# A nanobody against a winged helix domain

Our target was a winged helix DNA-binding domain-containing protein from the Terrabacteria group: MTDHGSDSALFTWKDFSRFVQVAPVARGWLVLWGHYREMGRVRELRGNRTYADLTGVRRRVADSVFELTRDQALVTEALVRFDHTPFPTLSRDPQPTSL

The binder was a nanobody, which started out like this: QVQLVESGGGLVQAGGSLRLSCAVSGRTSGIKAMGWFRQAPGKEREFVATIVVRFDVALYADSVKGRFTISRDTAKNMVFLQMNSLKIEDTALYYCAVALTFDFKTASRPSSYDYWGQGTQVTVSS

In silico complex, binder last:
């Protein structure tokens, strides 16, 4: 994984050569998934998707772990880690005033 | 400004391998993607592969997946393209290119890349 301090992922799941990563972007959340291809540091991306909210992100993480592993126990483990990740609230729009 | 110099092209038999190199110099701190394109005579410039710097991940054109590997040496500002199992249709002028902005939706478009090398010729013979 690259520089922790600037464009760092907020969630990374890894199993052997497989990865699923979640990072903030201007209009929400980016999910990346793929695998390492050789001993180099550059990972091969199999897919990416952007989501407006974490509900979509959570589903994508589950689907990506299953697509990479075909192992429901690993999906469950990844979602437990996801649910314990302190994602920040990312919004450029003014919040509605609440009572 | 960024300068790019490709090398490693040549003549190779089908089924063979070549490794292309690209030396990247100048103001490199703003580079968001570094990749390879190719152009065969009479055709448009075609995406081959790119490295997305923020995430250190590689994207490949479908026509080269499994045969080509893009890599880099960050310390030397070098980008490489290992080309295995070469086919006659891989014959082209190969360009190194870098982008100062990056979007996954436009990563394969030549217009998304800001600086280009002059190219190195790869010729695959039967």
């Amino acid at each position: 994984m690259t520089d922790h301090g600037s464009d760092s992922a907020l969630f990374t799941w890894k199993d052997f050569s497989r990865f699923v990563q979640v990072a903030p972007v201007a209009r929400g959340w980016l999910v990346l998934w793929g695998h390492y291809r050789e001993m180099g540091r550059v990972r091969e991306l199999r897919g990416n998707r952007t989501y407006a909210d974490l509900t979509g992100v959570r589903r994508r993480v589950a689907d990506s772990v299953f697509e990479l592993t075909r192992d429901q126990a690993l999906v469950t483990e990844a979602l437990v880690r996801f649910d314990h990740t302190p994602f920040p609230t990312l919004s450029r729009d003014p919040q509605p005033t609440s009572l | 400004q960024v300068q790019l110099v490709e090398s490693g092209g040549g003549l190779v038999q089908a089924g063979g391998s070549l490794r292309l190199s690209c030396a990247v110099s100048g103001r490199t701190s703003g580079i968001k993607a570094m990749g390879w394109f190719r152009q065969a005579p009479g055709k448009e410039r075609e995406f081959v592969a790119t490295i997305v710097v923020r995430f250190d991940v590689a994207l490949y054109a479908d026509s080269v997946k499994g045969r080509f590997t893009i890599s880099r040496d960050t310390a030397k500002n070098m980008v490489f393209l290992q080309m295995n199992s070469l086919k006659i249709e891989d014959t082209a002028l190969y360009y190194c290119a870098v982008a100062l902005t990056f979007d996954f939706k436009t990563a394969s478009r030549p217009s998304s890349y800001d600086y280009w090398g002059q190219g190195t010729q790869v010729t695959v013979s039967s």

Let's look at the site, numbering each chain sequentially rather than by an antibody scheme. The binder's CDR2 lay along a target strand running from Val42 to Leu45. Beside that strand, the target's Ala23, Leu30 and Leu32 offered a hydrophobic patch, covered by the binder's Phe55 and, from CDR3, Phe104. At the edges, the binder's Arg54 reached the target's Asp7, and its framework met the target's Arg37 and Glu44.

All the structures and binding changes here came from a model's predictions, and none was measured. Each design was built on the best one so far, which I'll call the reference, and compared with it.

## The CDR2 strand and Phe104

When D56W and F104L were made in the starting binder, predicted binding fell sharply. The binder's Asp56 had rested against the target's Val42 and paired backbones with Arg43, while Phe104 had touched Leu30, Leu32, Leu45 and Asn48. The variant had no reliable placement on the target, so I can only infer a cause: tryptophan may have crowded the strand, or leucine may have covered too little of the patch.

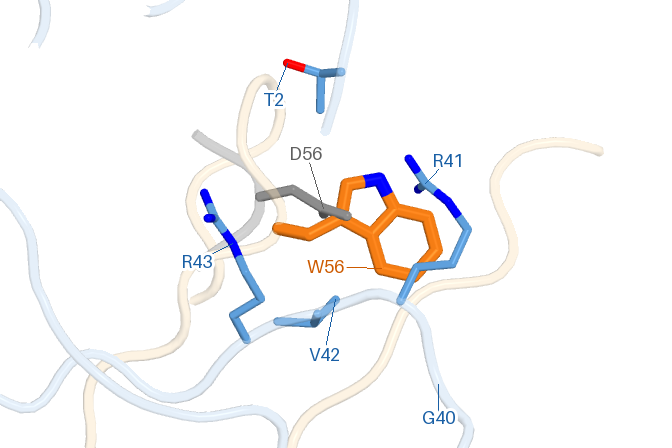
D56W overlaid on the earlier pose near the target's Val42 and Arg43, with the old side chain gray, the new one orange and the target's residues blue. Here and below, any dashes link polar atoms that lie close in one sampled model; the discussion ignores those that don't recur across predictions.

With I51L and F104S, the target was predicted to be held far more weakly. The binder's Ile51 had leaned on the target's Val42, and leucine kept its greasy character. Serine, though, put a small polar group where a ring had met three leucines. That seemed the likelier culprit, but no trustworthy pose emerged to check it against.

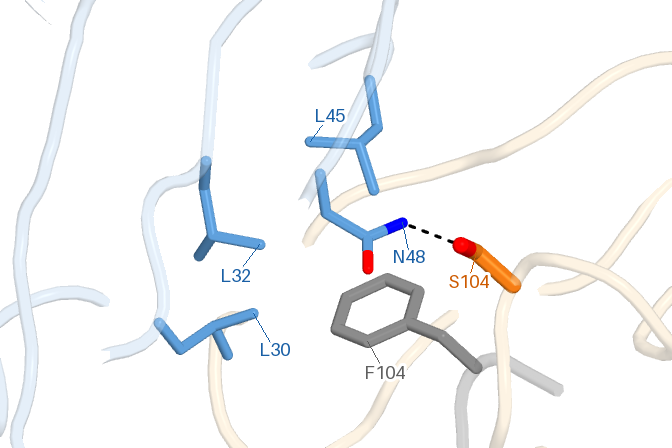
F104S beside the target's Leu30, Leu32, Leu45 and Asn48.

Predicted affinity for the D56N and A58Y variant went far down. The binder's Ala58 had hydrogen-bonded, main chain to main chain, with the target's Arg43 and Leu45. Such pairing brings strands close, and a tyrosine may not have fitted. Asparagine also removed a negative charge near Arg43, and with the docking uncertain, either could have mattered.

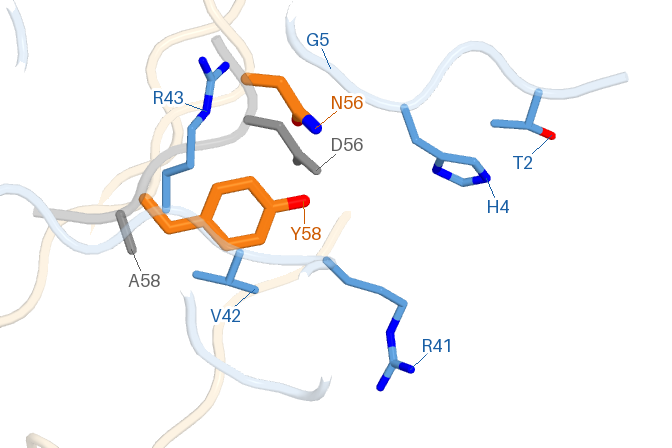
A58Y and D56N near the target's Arg41, Val42 and Arg43.

## Position 54 and the hydrophobic patch

After R54H and V57P, the binder showed a large predicted loss in affinity. Its Arg54 had formed a salt bridge with the target's Asp7 and hydrogen bonds to the backbone of Asp7 and Pro24, while Val57 had lain against Arg43 and Leu45. Histidine is shorter and mostly neutral, and proline distorts strands, which might explain why no convincing complex formed.

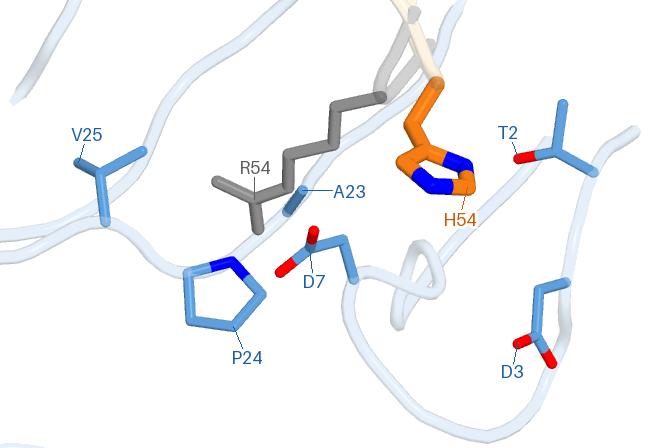
R54H overlaid on the earlier pose near the target's Asp7, Ala23 and Pro24.

F55Y with L59H appeared, in the model, to impair binding severely. The binder's Phe55 had nestled against the target's Ala23, Leu30 and Leu32, and Leu59 against Leu45. Both substitutions brought polar groups to hydrophobic contacts, where shedding water is costly. That was only a plausible reading, since the binder found no settled position.

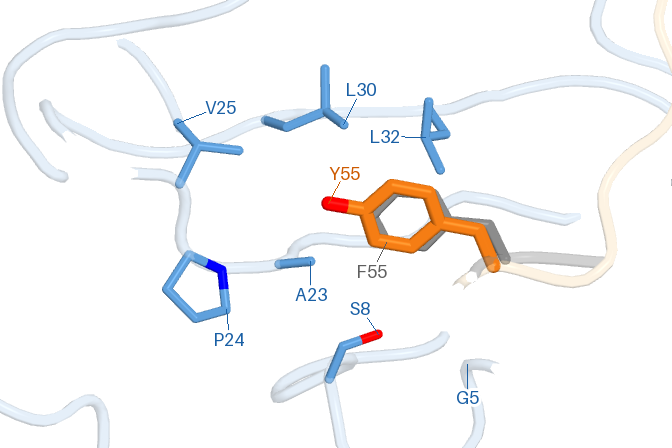
F55Y beside the target's Ala23, Leu30 and Leu32.

For R54L with F104S, the prediction was much weaker binding. Leucine could not reproduce arginine's polar links to the target's Asp7 and Pro24, and serine again took the ring off the leucine patch. The pose was unresolved, as it had been with the earlier F104S design.

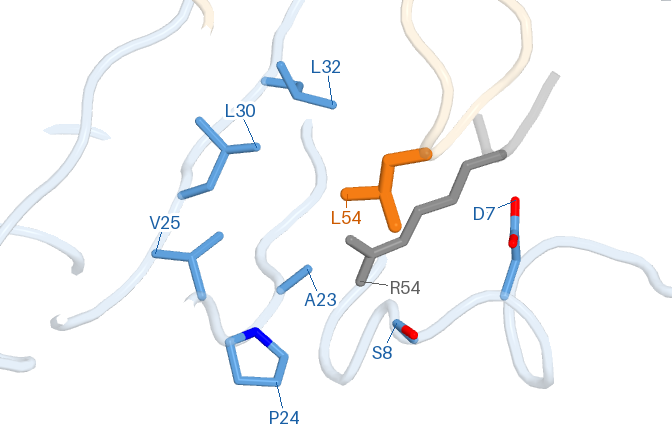
R54L near the target's Asp7, Ser8 and Pro24.

Making R54Y and F55N sent predicted binding steeply down. Tyrosine had no charge to offer the target's Asp7, and asparagine was a small, polar stand-in for the ring on Leu30 and Leu32. The model could not place this variant with any assurance.

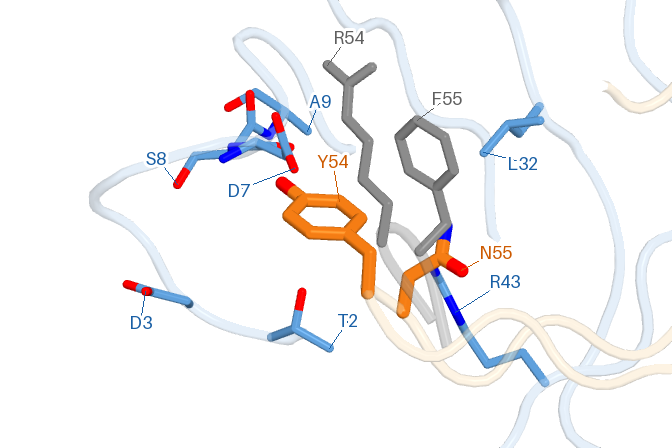
R54Y and F55N overlaid on the earlier pose near the target's Asp7, Leu32 and Arg43.

With F55L and F104Y, the expected hold on the target was far looser. These were gentle changes on paper, one staying hydrophobic and the other aromatic. Yet both altered rings that shared the target's Leu30 and Leu32, and no dependable pose survived. Perhaps that patch was selective about shape as well as greasiness. Through all of this, the starting binder remained the reference.

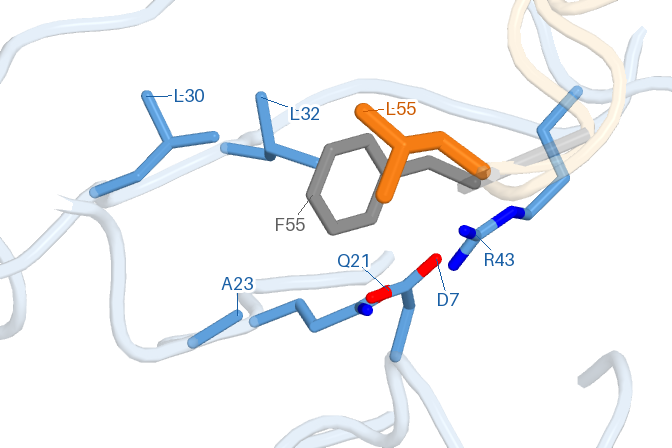
F55L overlaid on the earlier pose near the target's Ala23, Leu30 and Leu32.

Predicted affinity for the M34L and R54Q variant went up, and it became the reference. The binder's position 34, in CDR1, had no lasting target contact before or after. Glutamine gave up the salt bridge and only grazed the target's Gly5 and Ser8.

The pose also shifted. The binder's Val57 picked up the target's Phe19, and Thr69 picked up Val42, while Ile51 left Val42 and Phe55 left Ala23. The backbone of Asp56 still bonded to Arg43, though no longer to its main chain. The new seating may have produced the gain, but neither substitution could be credited alone. Evidently the salt bridge was dispensable here.

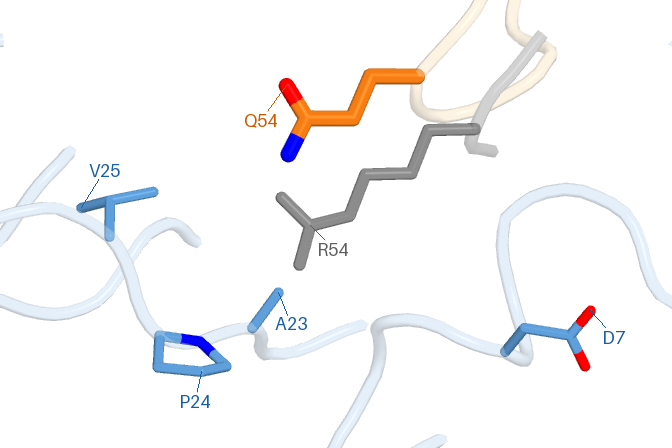
R54Q near the target's Asp7, Ala23 and Pro24.

## Along the strand at Arg43 and Leu45

After F55L and V57D, the binder showed a large predicted loss against this new reference. Its Val57 had been touching the target's Phe19, Arg43 and Leu45, and Phe55 had covered Leu30 and Leu32. Aspartate might seem a partner for Arg43, but it would also put a charge beside two hydrophobic residues. No credible pose showed which substitution hurt.

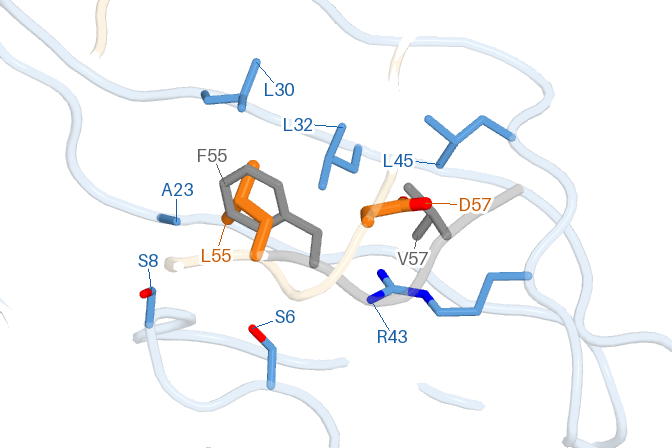
F55L and V57D near the target's Leu30, Leu32, Arg43 and Leu45.

D56Y with A58P appeared to damage modelled binding badly, leaving the binder without a clear position. Both original residues had bonded to the target's strand through their backbones. Proline has no amide hydrogen to donate, so it probably disrupted the pairing at 58, while tyrosine added bulk near Arg43.

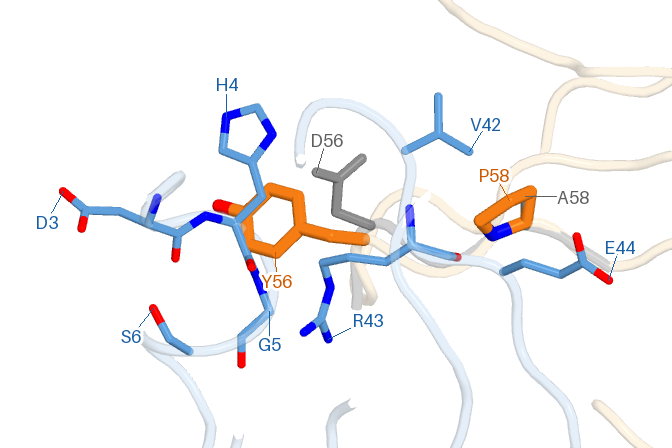
A58P and D56Y overlaid on the earlier pose near the target's Val42, Arg43 and Glu44.

For F55L with F104N, the forecast was greatly weakened binding. Both of the binder's rings on the target's Leu30 and Leu32 were gone, one replaced by a polar amide. I would suspect lost hydrophobic contact, although the placement was too doubtful to show it.

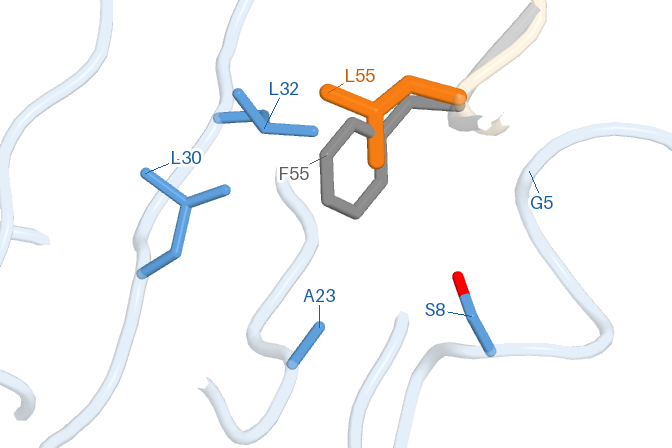
F55L overlaid on the earlier pose near the target's Ala23, Leu30 and Leu32.

When A58I and F104M went in, predicted binding dropped a long way, again without a definite pose. Both replacements were hydrophobic, so that property alone was not enough. Branched isoleucine may have crowded the pairing with the target's Arg43 and Leu45, or flexible methionine may have been a poor match for a flat ring. The reference kept M34L and R54Q.

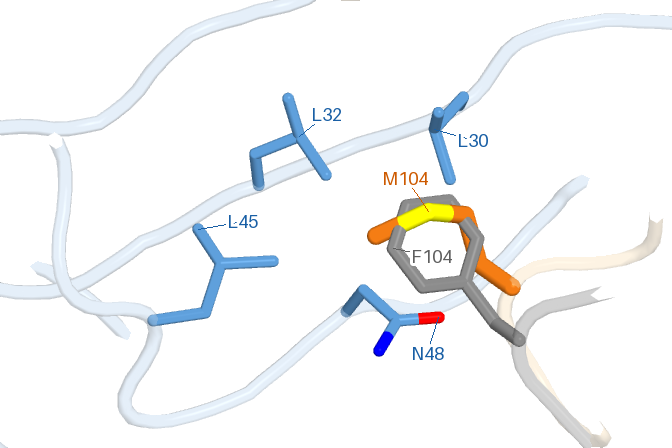
F104M beside the target's Leu30, Leu32, Leu45 and Asn48.

## The rim near Ser8 and the target's tail

With Q54R and S111D, the target was predicted to be held more weakly. The restored arginine did more than glutamine had, contacting and hydrogen-bonding to the target's Ser8 and bonding to the backbone of Pro24. The binder's Phe55 regained Ala23, and Asp56 regained main-chain pairing with Arg43, but Thr69 lost Glu38 and Val42. Position 111, in CDR3, stayed out of steady contact. This mixed exchange did not clearly explain the decline, and the design was dropped.

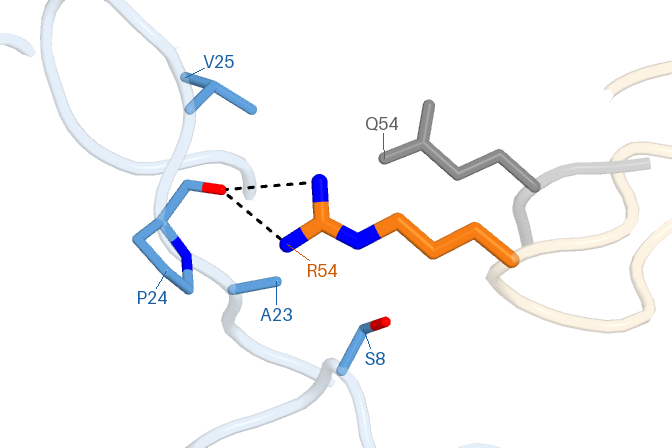
Q54R near the target's Ser8, Ala23 and Pro24.

Predicted affinity for the I51N and Q54R variant rose, making it the reference. Arginine again replaced glutamine's glancing touch with contact at the target's Ser8 and a bond to the backbone of Pro24. The binder's Phe55 gained Ser8 and Ala23, and Tyr60 gained a hydrogen bond to Arg37. Position 51 had no stable target contact as either residue, so any effect there was presumably indirect. Notice that the same arginine had now accompanied both a loss and a gain, which suggested that its partner substitution mattered.

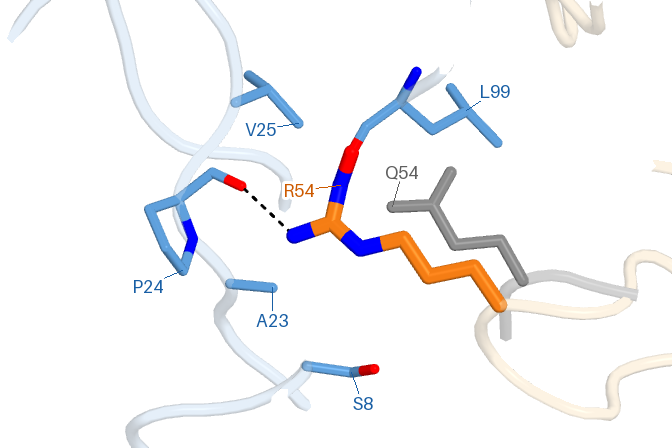
Q54R near the target's Ser8, Pro24 and Leu99.

After R54L and F102E, the binder showed a steep predicted loss in affinity. Leucine only brushed the target's Ser8 and lost arginine's hydrogen bonds. In CDR3, Phe102 had lightly touched the target's Ser98 and Leu99, and glutamate kept no regular contact. The binder's Phe55 also lost Ser8, and Tyr60 lost its bond to Arg37. Since glutamine had managed with little contact at 54, I would not blame the missing arginine alone.

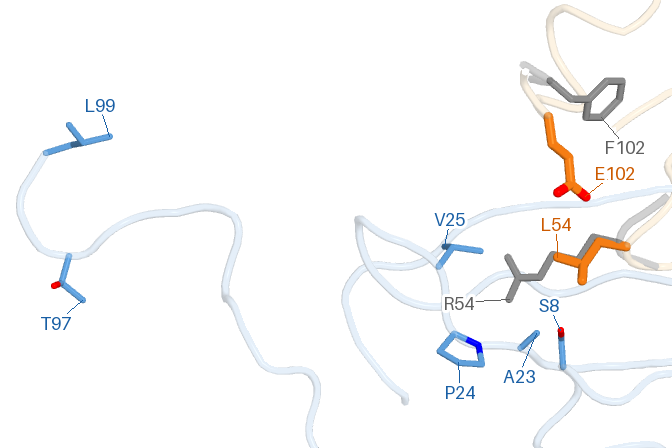
R54L and F102E near the target's Ser8, Pro24, Thr97 and Leu99.

T101N with K105D appeared to improve computed binding, and both were carried into the reference. Neither CDR3 position held a steady contact with the target, before or after, and the binder's Phe55 actually lost Ser8. The contacts did not explain this gain. A change in the loop's shape or charge around Phe104 was one possibility.

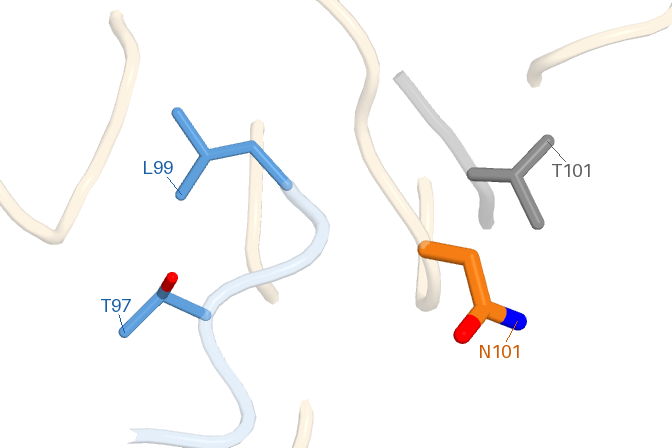
T101N near the target's Thr97 and Leu99.

For R54K with D56I, the prediction was far weaker binding, so the reference stood. The binder's Arg54 had by then been lying against the target's Asp7 and Thr97 and bonding to the backbone of Asp7 and Pro24. Lysine kept the charge but lacked arginine's broad hydrogen-bonding head, while isoleucine put a branched hydrophobe where Asp56 had met Arg43. With no firm pose, the two effects could not be separated.

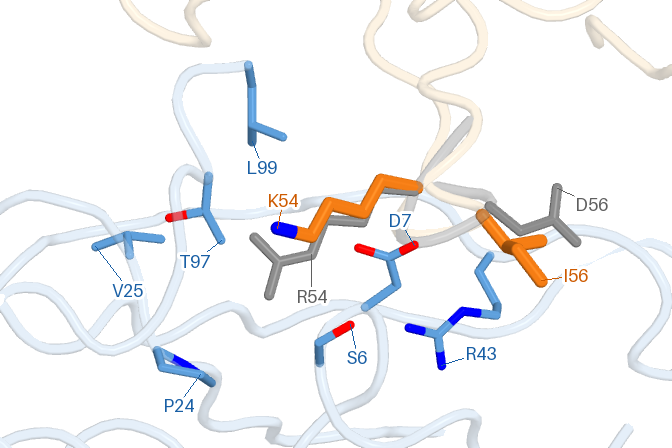
R54K and D56I overlaid on the earlier pose near the target's Asp7, Pro24, Arg43 and Thr97.

## What this target wants

The best design carried M34L, I51N, T101N and K105D, with position 54 back at arginine. It was predicted to bind far better than the start, with moderate confidence in its interface.

Here is its sequence: QVQLVESGGGLVQAGGSLRLSCAVSGRTSGIKALGWFRQAPGKEREFVATNVVRFDVALYADSVKGRFTISRDTAKNMVFLQMNSLKIEDTALYYCAVALNFDFDTASRPSSYDYWGQGTQVTVSS

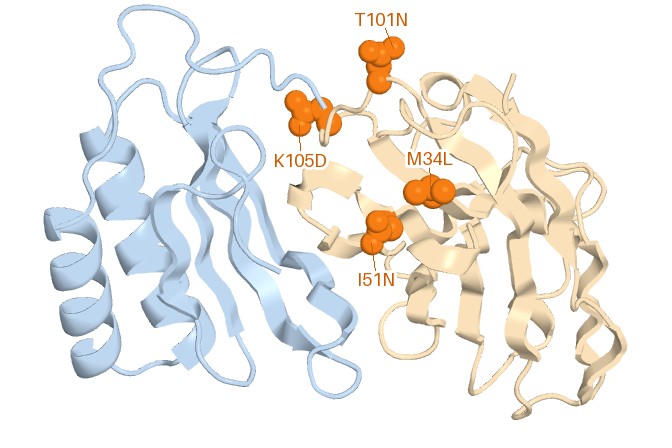
The whole final complex, with the target pale blue, the binder pale orange and the side chains that differ from the start as orange spheres.

The predictions favored keeping the core intact and adjusting its surroundings, since none of the four lasting substitutions made steady contact with the target. Substitutions always came in pairs, so each positional preference is an inference.

The binder's positions 55 to 59 and 104 carried the core. The predictions favored phenylalanines at 55 and 104 over the target's Leu30 and Leu32, aspartate at 56 by Arg43, and a small alanine at 58, pairing backbones with Arg43 and Leu45. They favored hydrophobic Val57 and Leu59 against Leu45, with Val57 also reaching Phe19. At the rim, position 54 accommodated arginine or glutamine, depending on context. The binder's Tyr60, Phe68 and Thr69 added contacts with the target's Glu44, Arg37 and Val42, but were never varied.

What the predictions disfavored were designs with proline or extra bulk in the CDR2 strand, polar groups on the hydrophobic patch, or any replacement tried for Phe55 or Phe104, even leucine or tyrosine.